The starting design is a 64-residue minibinder with three helices, two of which rest on a strand-rich surface of its target, a DUF4912 domain-containing protein from an Elusimicrobiota bacterium.

Target sequence, possibly a single domain: MGELTTGAVETGQEKLKSLETDSLVMLARNPASVFVFWQFNPHKAAAFRDGSYAPEIKIRLFYAEDKTPAGEAAFAWDSLKAYLKPPLEGRVYFAALYGVKPDGACEKLLDSNSVTLPVSSPLAAGSTYSSAEFMKKALP

Starting design: MKKKRKGRSWLDFIMEQYLEALKDEDPRIVMKAALELMDDMEKEYDNEAARRILKELKEILKKR

Structure prediction before any mutation:
Amino acid sequence: MGELTTGAVETGQEKLKSLETDSLVMLARNPASVFVFWQFNPHKAAAFRDGSYAPEIKIRLFYAEDKTPAGEAAFAWDSLKAYLKPPLEGRVYFAALYGVKPDGACEKLLDSNSVTLPVSSPLAAGSTYSSAEFMKKALP
Amino acid sequence: MKKKRKGRSWLDFIMEQYLEALKDEDPRIVMKAALELMDDMEKEYDNEAARRILKELKEILKKR
């Protein structure tokens, strides 16, 4: 009992791979675009390699207010990053990533954080200049 | 009209959004995504603000 528990725990093989978790992160790039970055755990990555999913994933944007579609695009599953062009600046979006099954069915695999896209023409009187005070509130 | 900070103002807003992502997501993943994005922005814009934002994010991550 004792030798198995010590040796297996300390190898770190699966622990190192567990740092590669399922995630979809979205960041604003500019008033017209967002950046998406994704990772798959090893099981899901294997499913793309063995053809359980089609090689292209779909990423769909949604308006966060009412969760209605705001556009979509397709990418290779292993590109791991891409840019999207939300239709409206100043709106809040989230994204979802879908794998496509061989029969064409889409399966949602990942959800992103929400992002507020900035405006290219700042609001009057610098109402968008609260970031320094926001940073102070965000840090203890 | 006050236009001298127009481009800088949306960059500051974007940094606020990155800090929000750090609260809700794995900060190592958020930092990796931010590094990829800022490298692209630096090449495209040669933007000193992007470099400063990256430096500040790295400092915050080290404290967390």
């Amino acid at each position: 009992m004792g030798e198995l528990t010590t040796g297996a725990v300390e190898t770190g093989q699966e622990k190192l791979k567990s740092l590669e978790t399922d995630s979809l992160v979205m960041l604003a790039r500019n008033p017209a675009s967002v950046f998406v970055f994704w990772q798959f755990n090893p099981h899901k990555a294997a499913a793309f390699r063995d053809g359980s999913y089609a090689p292209e994933i779909k990423i769909r944007l949604f308006y966060a207010e009412d969760k209605t579609p705001a556009g979509e695009a397709a990418f290779a599953w292993d590109s791991l990053k891409a840019y999207l062009k939300p239709p409206l600046e100043g709106r809040v979006y989230f994204a979802a990533l879908y794998g496509v099954k061989p029969d064409g069915a889409c399966e949602k695999l990942l959800d992103s954080n929400s992002v507020t896209l900035p405006v290219s023409s700042p609001l009057a009187a610098g109402s968008t200049y609260s970031s320094a005070e926001f940073m102070k509130k965000a840090l203890p | 009209m006050k236009k001298k900070r127009k481009g800088r103002s949306w960059l500051d807003f974007i940094m606020e959004q990155y800090l929000e992502a750090l609260k809700d997501e794995d900060p190592r993943i958020v930092m990796k995504a931010a590094l990829e994005l800022m490298d692209d922005m630096e090449k495209e814009y040669d933007n000193e603000a992007a470099r400063r934002i990256l430096k500040e994010l790295k400092e915050i991550l080290k404290k967390r």

The binder's first helix lies along target Leu27 to Pro31, Thr116 and Pro118. Its second covers target Phe35, Phe37 and Tyr83 and forms salt bridges with target Arg29 and Lys81. All structures and binding effects here come from prediction rather than measurement, so they are best read as informed guesses.

What does I14R + E56D do to the starting design?

Result: The pair is predicted to be severely damaging, leaving no reliable pose. Binder Ile14 sits against target Ala28 and Pro118, a nonpolar spot that probably suits a long, charged arginine poorly. Position 56 has no stable contact beforehand, though its swap may contribute.

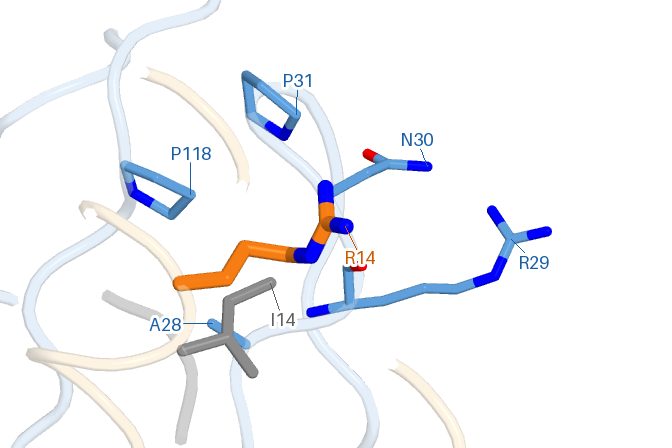
I14R overlaid on the earlier pose near target Ala28 and Pro118, with the old side chain gray, the new one orange and target residues blue. Each close-up shows one of several predicted models, with close polar atoms joined by dashes; the text follows the consensus of the predictions, so the two can differ.

How does E16R + Q17E + E36I compare with the start?

Result: It is predicted to improve binding and becomes the running best. Binder position 36 trades its salt bridge with target Lys81 for packing against that residue and target Phe37, while keeping target Phe35. Isoleucine plausibly suits this aromatic patch, although no swap is tested alone and the pose moves. Binder Glu17 retains the hydrogen bond to target Thr116's backbone, and Arg16 makes no lasting contact.

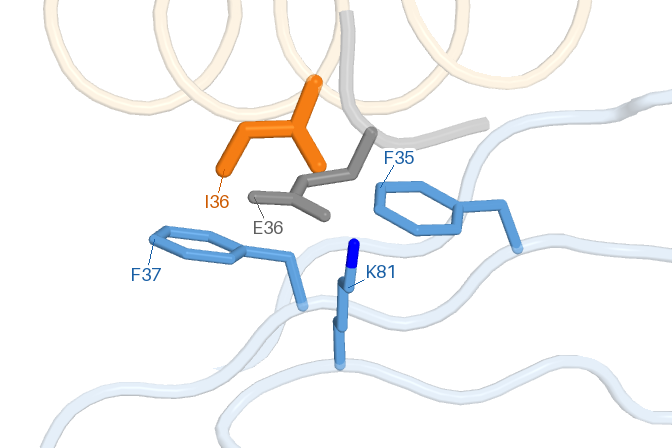
E36I with target Phe35, Phe37 and Lys81.

What follows from K4S + I14K + E17S?

Result: The calculation disfavors this variant. Binder Lys14 only grazes target Ala28 and Arg29, where isoleucine packs, again suggesting that positive charge fits badly. As the binder shifts, its Ser17 bonds to the backbone of target Ala28 instead of Thr116, and its Tyr18 loses its own bond to Ala28. Position 4 stays clear of the target.

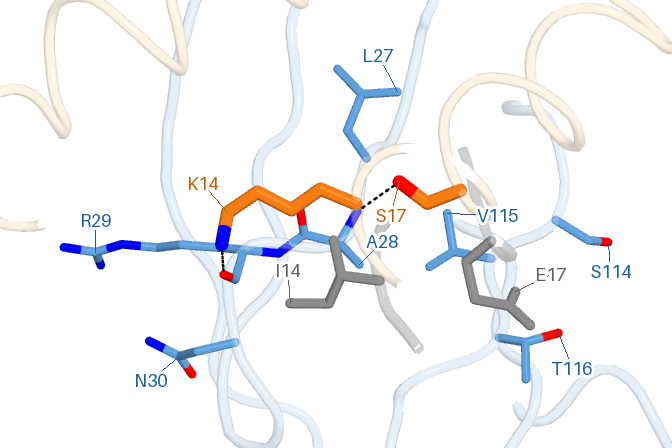
E17S and I14K with target Leu27, Ala28, Arg29 and Thr116.

How does F13D + E25N + L37V fare?

Result: It is predicted to be advantageous, and all three swaps are kept. Binder Asn25 hydrogen-bonds to target Asn113, where glutamate bonded to the backbone. Binder Asp13 gives up most of phenylalanine's packing on target Thr116 and Pro118, while Val37 keeps target Arg29 and Phe35 but leaves Leu27 and Tyr83. Smaller side chains may let the helices settle differently, since binder Ala33 now reaches target Phe35.

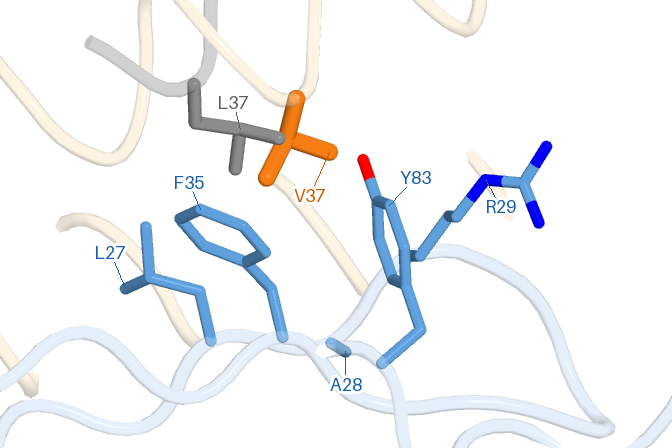
L37V with target Leu27, Arg29, Phe35 and Tyr83.

What is the effect of R5L + I14V?

Result: The calculation favors this variant, making it the running best. Binder Val14 keeps target Ala28 but drops Arg29 and Pro118, and position 5 has no stable contact either way. The smaller nonpolar side chain may let the first helix sit closer, as binder Glu17 now also touches target Ala28.

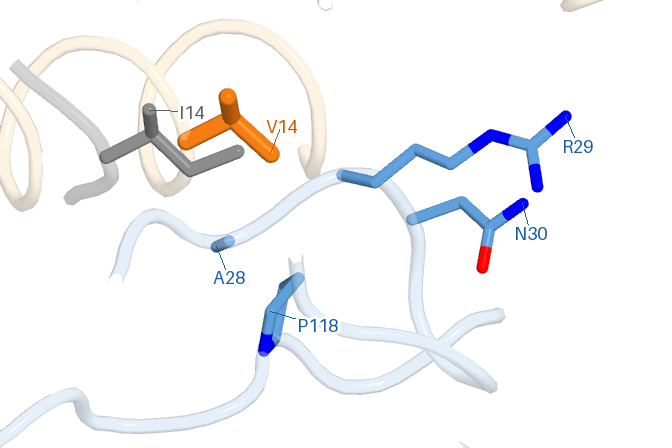
I14V with target Ala28, Arg29 and Pro118.

What happens with E17D + L19K + L35R?

Result: The swaps are predicted to impair binding. Binder Asp17 still bonds to target Thr116's backbone but, one carbon shorter than glutamate, no longer reaches target Ala28 or Val115. Binder Val14 also loses target Ala28. Positions 19 and 35 make no firm contact here, though replacing their leucines with charges could unsettle the helical bundle.

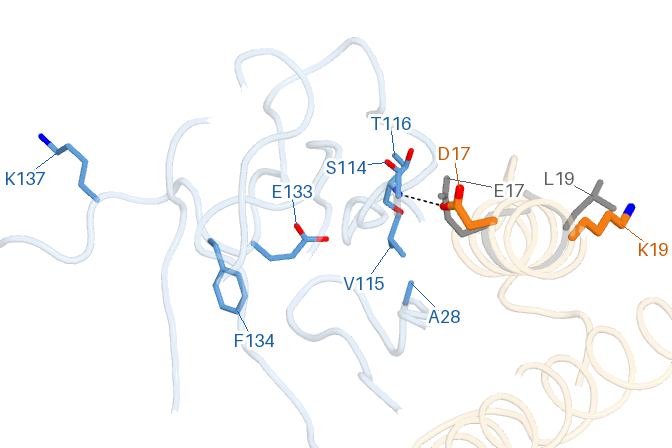
E17D and L19K with target Ala28, Val115, Thr116 and Phe134.

How does D12N + D40Y measure up?

Result: It is strongly disfavored by the calculation. Binder Asp40 hydrogen-bonds to target Tyr83, whereas the bulky tyrosine leans on target Arg29 instead. Losing that bond, and a negative charge near the arginine, is the likelier cause, since position 12 stays off the target in both models.

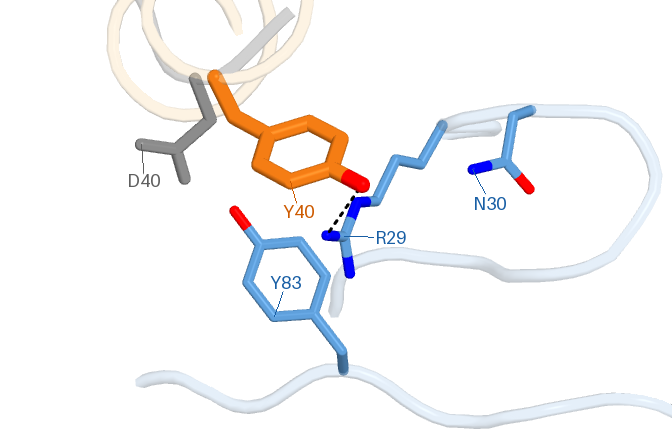
D40Y with target Arg29 and Tyr83.

What comes of R16W + V30I + I36M?

Result: Predicted binding is greatly impaired. Binder Trp16 gains target Ala138 and Ile30 sits more firmly on target Val25, but Met36 keeps only Phe35 of the target's two phenylalanines. Binder Glu17 also loses target Ala28 and Val115. Flexible methionine may fill the aromatic patch less well than branched isoleucine, though any of the swaps could be responsible.

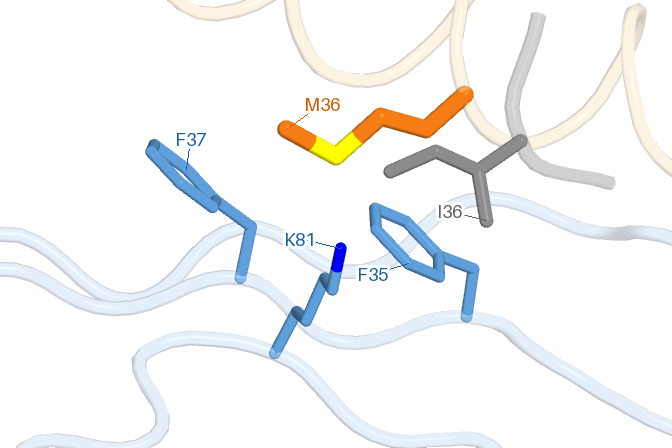
I36M with target Phe35, Phe37 and Lys81.

Where does V14I + I60V stand against the running best?

Result: It is predicted to be damaging. Binder Ile14 regains target Arg29 and Pro118, but Glu17 comes off target Ala28, mirroring the earlier change to valine. This is consistent with a spot that prefers a small side chain. Position 60 has no stable target contact here, yet its swap cannot be ruled out.

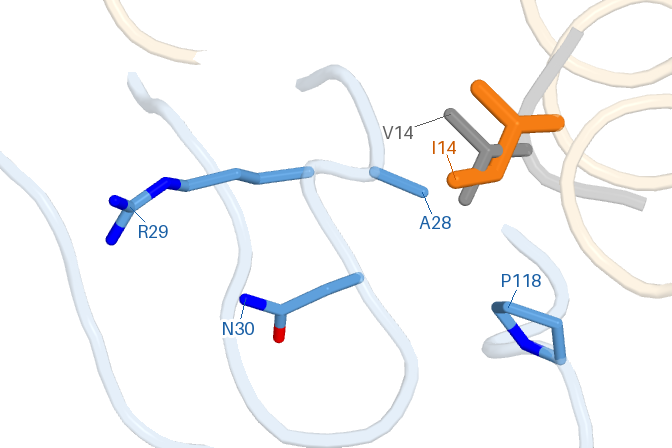
V14I with target Ala28, Arg29 and Pro118.

What does E44R + L57Q do?

Result: The calculation disfavors it heavily, and the pose moves. Binder Glu44 forms a salt bridge with target Arg29, so arginine puts like charges together and probably turns attraction into repulsion. Position 57 makes no firm target contact, but a polar glutamine could also weaken the binder's core.

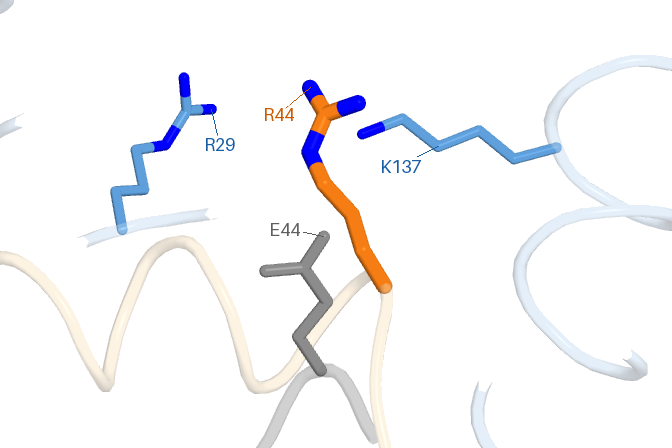
E44R with target Arg29 and Lys137, the old binder overlaid on the new pose.

How does Y18H + D39A perform?

Result: It is predicted to improve binding and takes over as the running best. Binder His18, like tyrosine, rests on target Leu27 and bonds to target Ala28's backbone, while position 39 stays off the target. Elsewhere, binder Met15 and Leu19 gain target Tyr129, Val14 gains target Arg29, and Trp10 loses target Pro118. The smaller ring may make room for Tyr129, but neither swap is isolated.

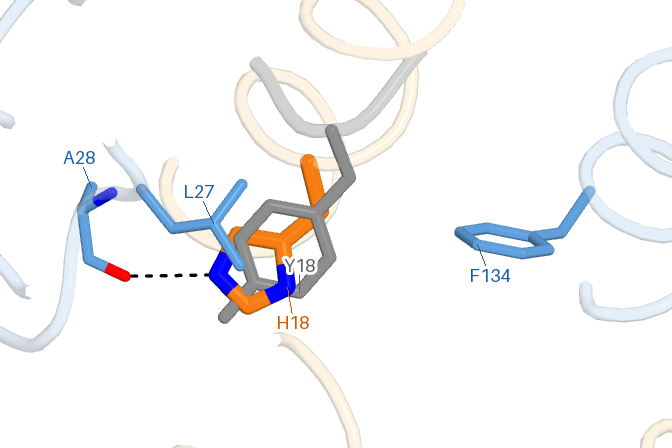
Y18H with target Leu27, Ala28 and Phe134.

What is the outcome of E20R + L35R + K55R?

Result: This variant is disfavored by the calculation. Binder Arg20 merely brushes target Thr116, and positions 35 and 55 remain without stable contacts. The effect is probably indirect: the pose shifts, separating binder Trp10, Val14 and Met15 from target Ser120, Arg29 and Tyr129, respectively.

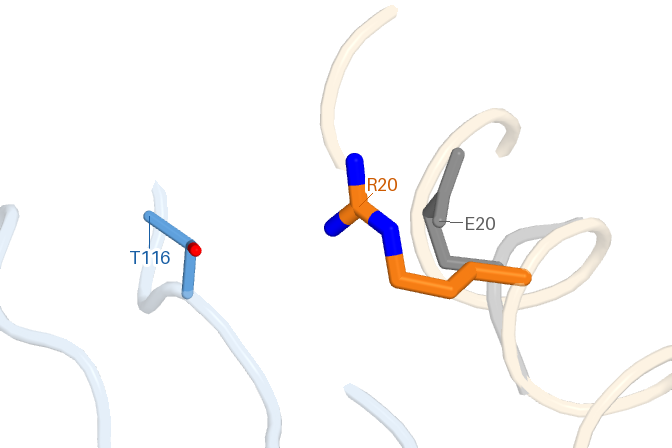
E20R with target Thr116.

What results from M15A + I60V?

Result: The pair is predicted to impair binding. Binder position 15 still touches target Tyr129, and position 60, now at the interface, still touches target Met135 and Leu139. Both swaps remove nonpolar bulk, however, which may loosen the fit. Binder Val14 loses target Arg29, and Met31 loses target Phe134.

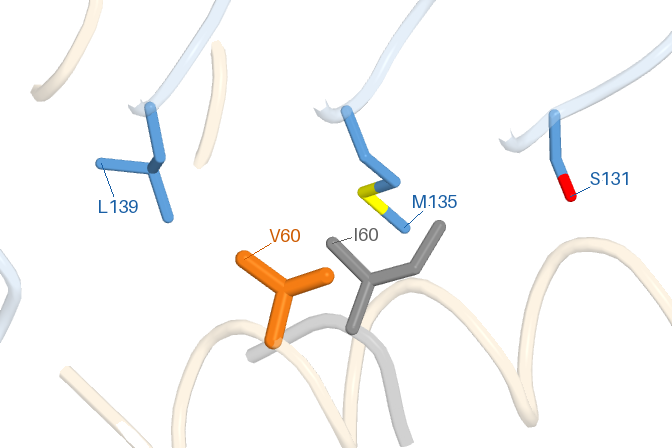
I60V with target Ser131, Met135 and Leu139.

How does L35R + M38L compare?

Result: It is predicted to be damaging. Neither position holds a target contact, yet the binder moves and its Met15 and Leu19 lose target Tyr129. Altered packing between the helices is one possible reason. Every variant containing L35R falls behind, although the swap is never tested alone.

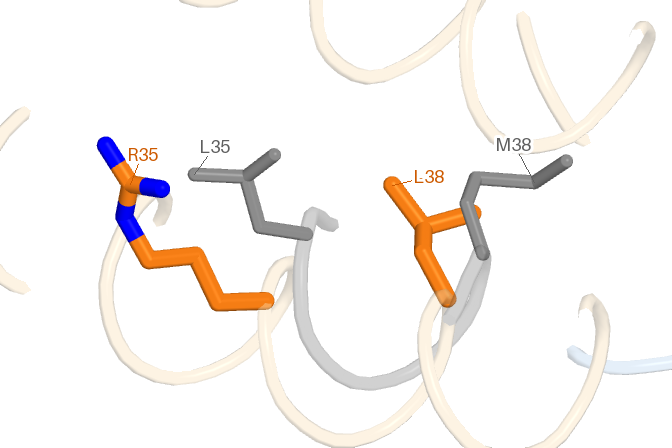
L35R and M38L, with no target residue near enough to draw.

What happens under M1N + A21N + M38L?

Result: The calculation strongly disfavors it and finds no dependable pose. Binder Ala21 lightly touches target Met26, Leu27 and Asn113, so a larger, polar asparagine may not fit. Positions 1 and 38 have no stable target contact beforehand, but M38L also appears in the preceding disfavored variant.

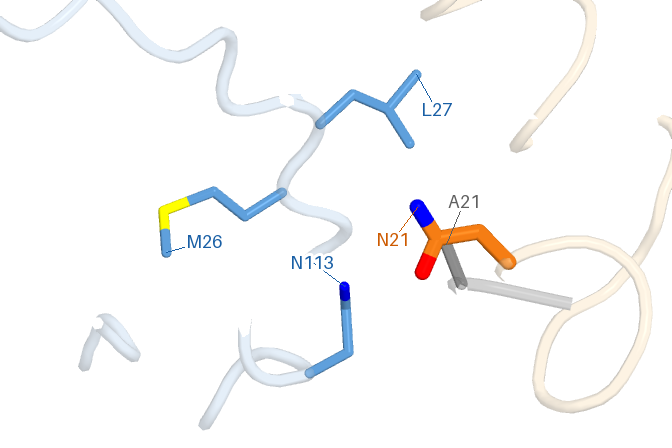
A21N overlaid on the earlier pose near target Met26, Leu27 and Asn113.

What is the effect of S9P + N47V?

Result: It is predicted to impair binding severely. Binder position 9 skims target Ser120 and Pro122 before and after, and position 47 stays off the target, so their contacts do not explain the loss. Both lie in loops, where proline or branched valine may restrict the backbone. The pose shifts, and binder Met15 and Leu19 leave target Tyr129.

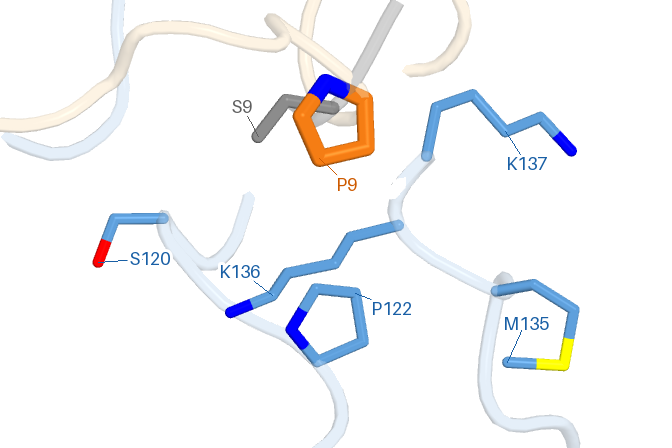
S9P with target Ser120 and Pro122, the old binder overlaid on the new pose.

The best design overall is the Y18H + D39A variant, which also carries R5L + F13D + I14V + E16R + Q17E + E25N + E36I + L37V. The calculation favors it far above the start and models its interface with confidence.

Final design: MKKKLKGRSWLDDVMREHLEALKDNDPRIVMKAALIVMADMEKEYDNEAARRILKELKEILKKR

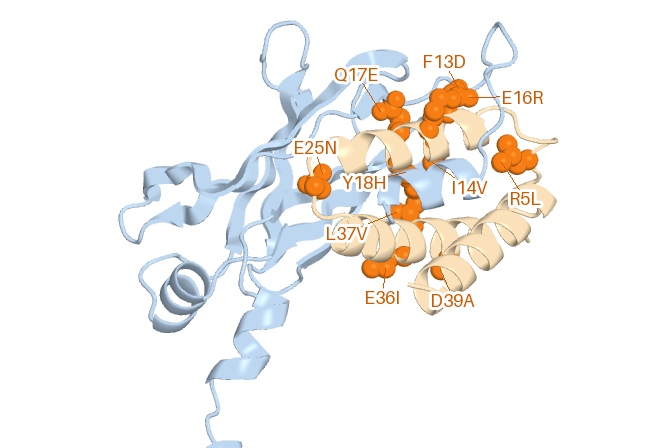
The final complex, with the target pale blue, the binder pale orange and side chains changed from the start as orange spheres.

On the binder's first helix, the predictions favor small, nonpolar Val14 against target Ala28, Glu17 reaching the backbone of target Thr116, and His18 bonding to the backbone of target Ala28. In the following loop, binder Asn25 bonds to target Asn113. On the second helix, they favor branched Ile36 and Val37 around target Phe35, with acidic Asp40 and Glu44 facing target Tyr83 and Arg29. Nonpolar binder residues Met15, Leu19, Met31 and Ile60 meet target Tyr129, Phe134, Met135 and Leu139.

Because the swaps come in groups, each preference is an inference. The predictions argue against positive charge at binder positions 14, 35 and 44, extra bulk at 21 and 40, shorter side chains at 15, 17 and 60, and restrictive loop residues at 9 and 47.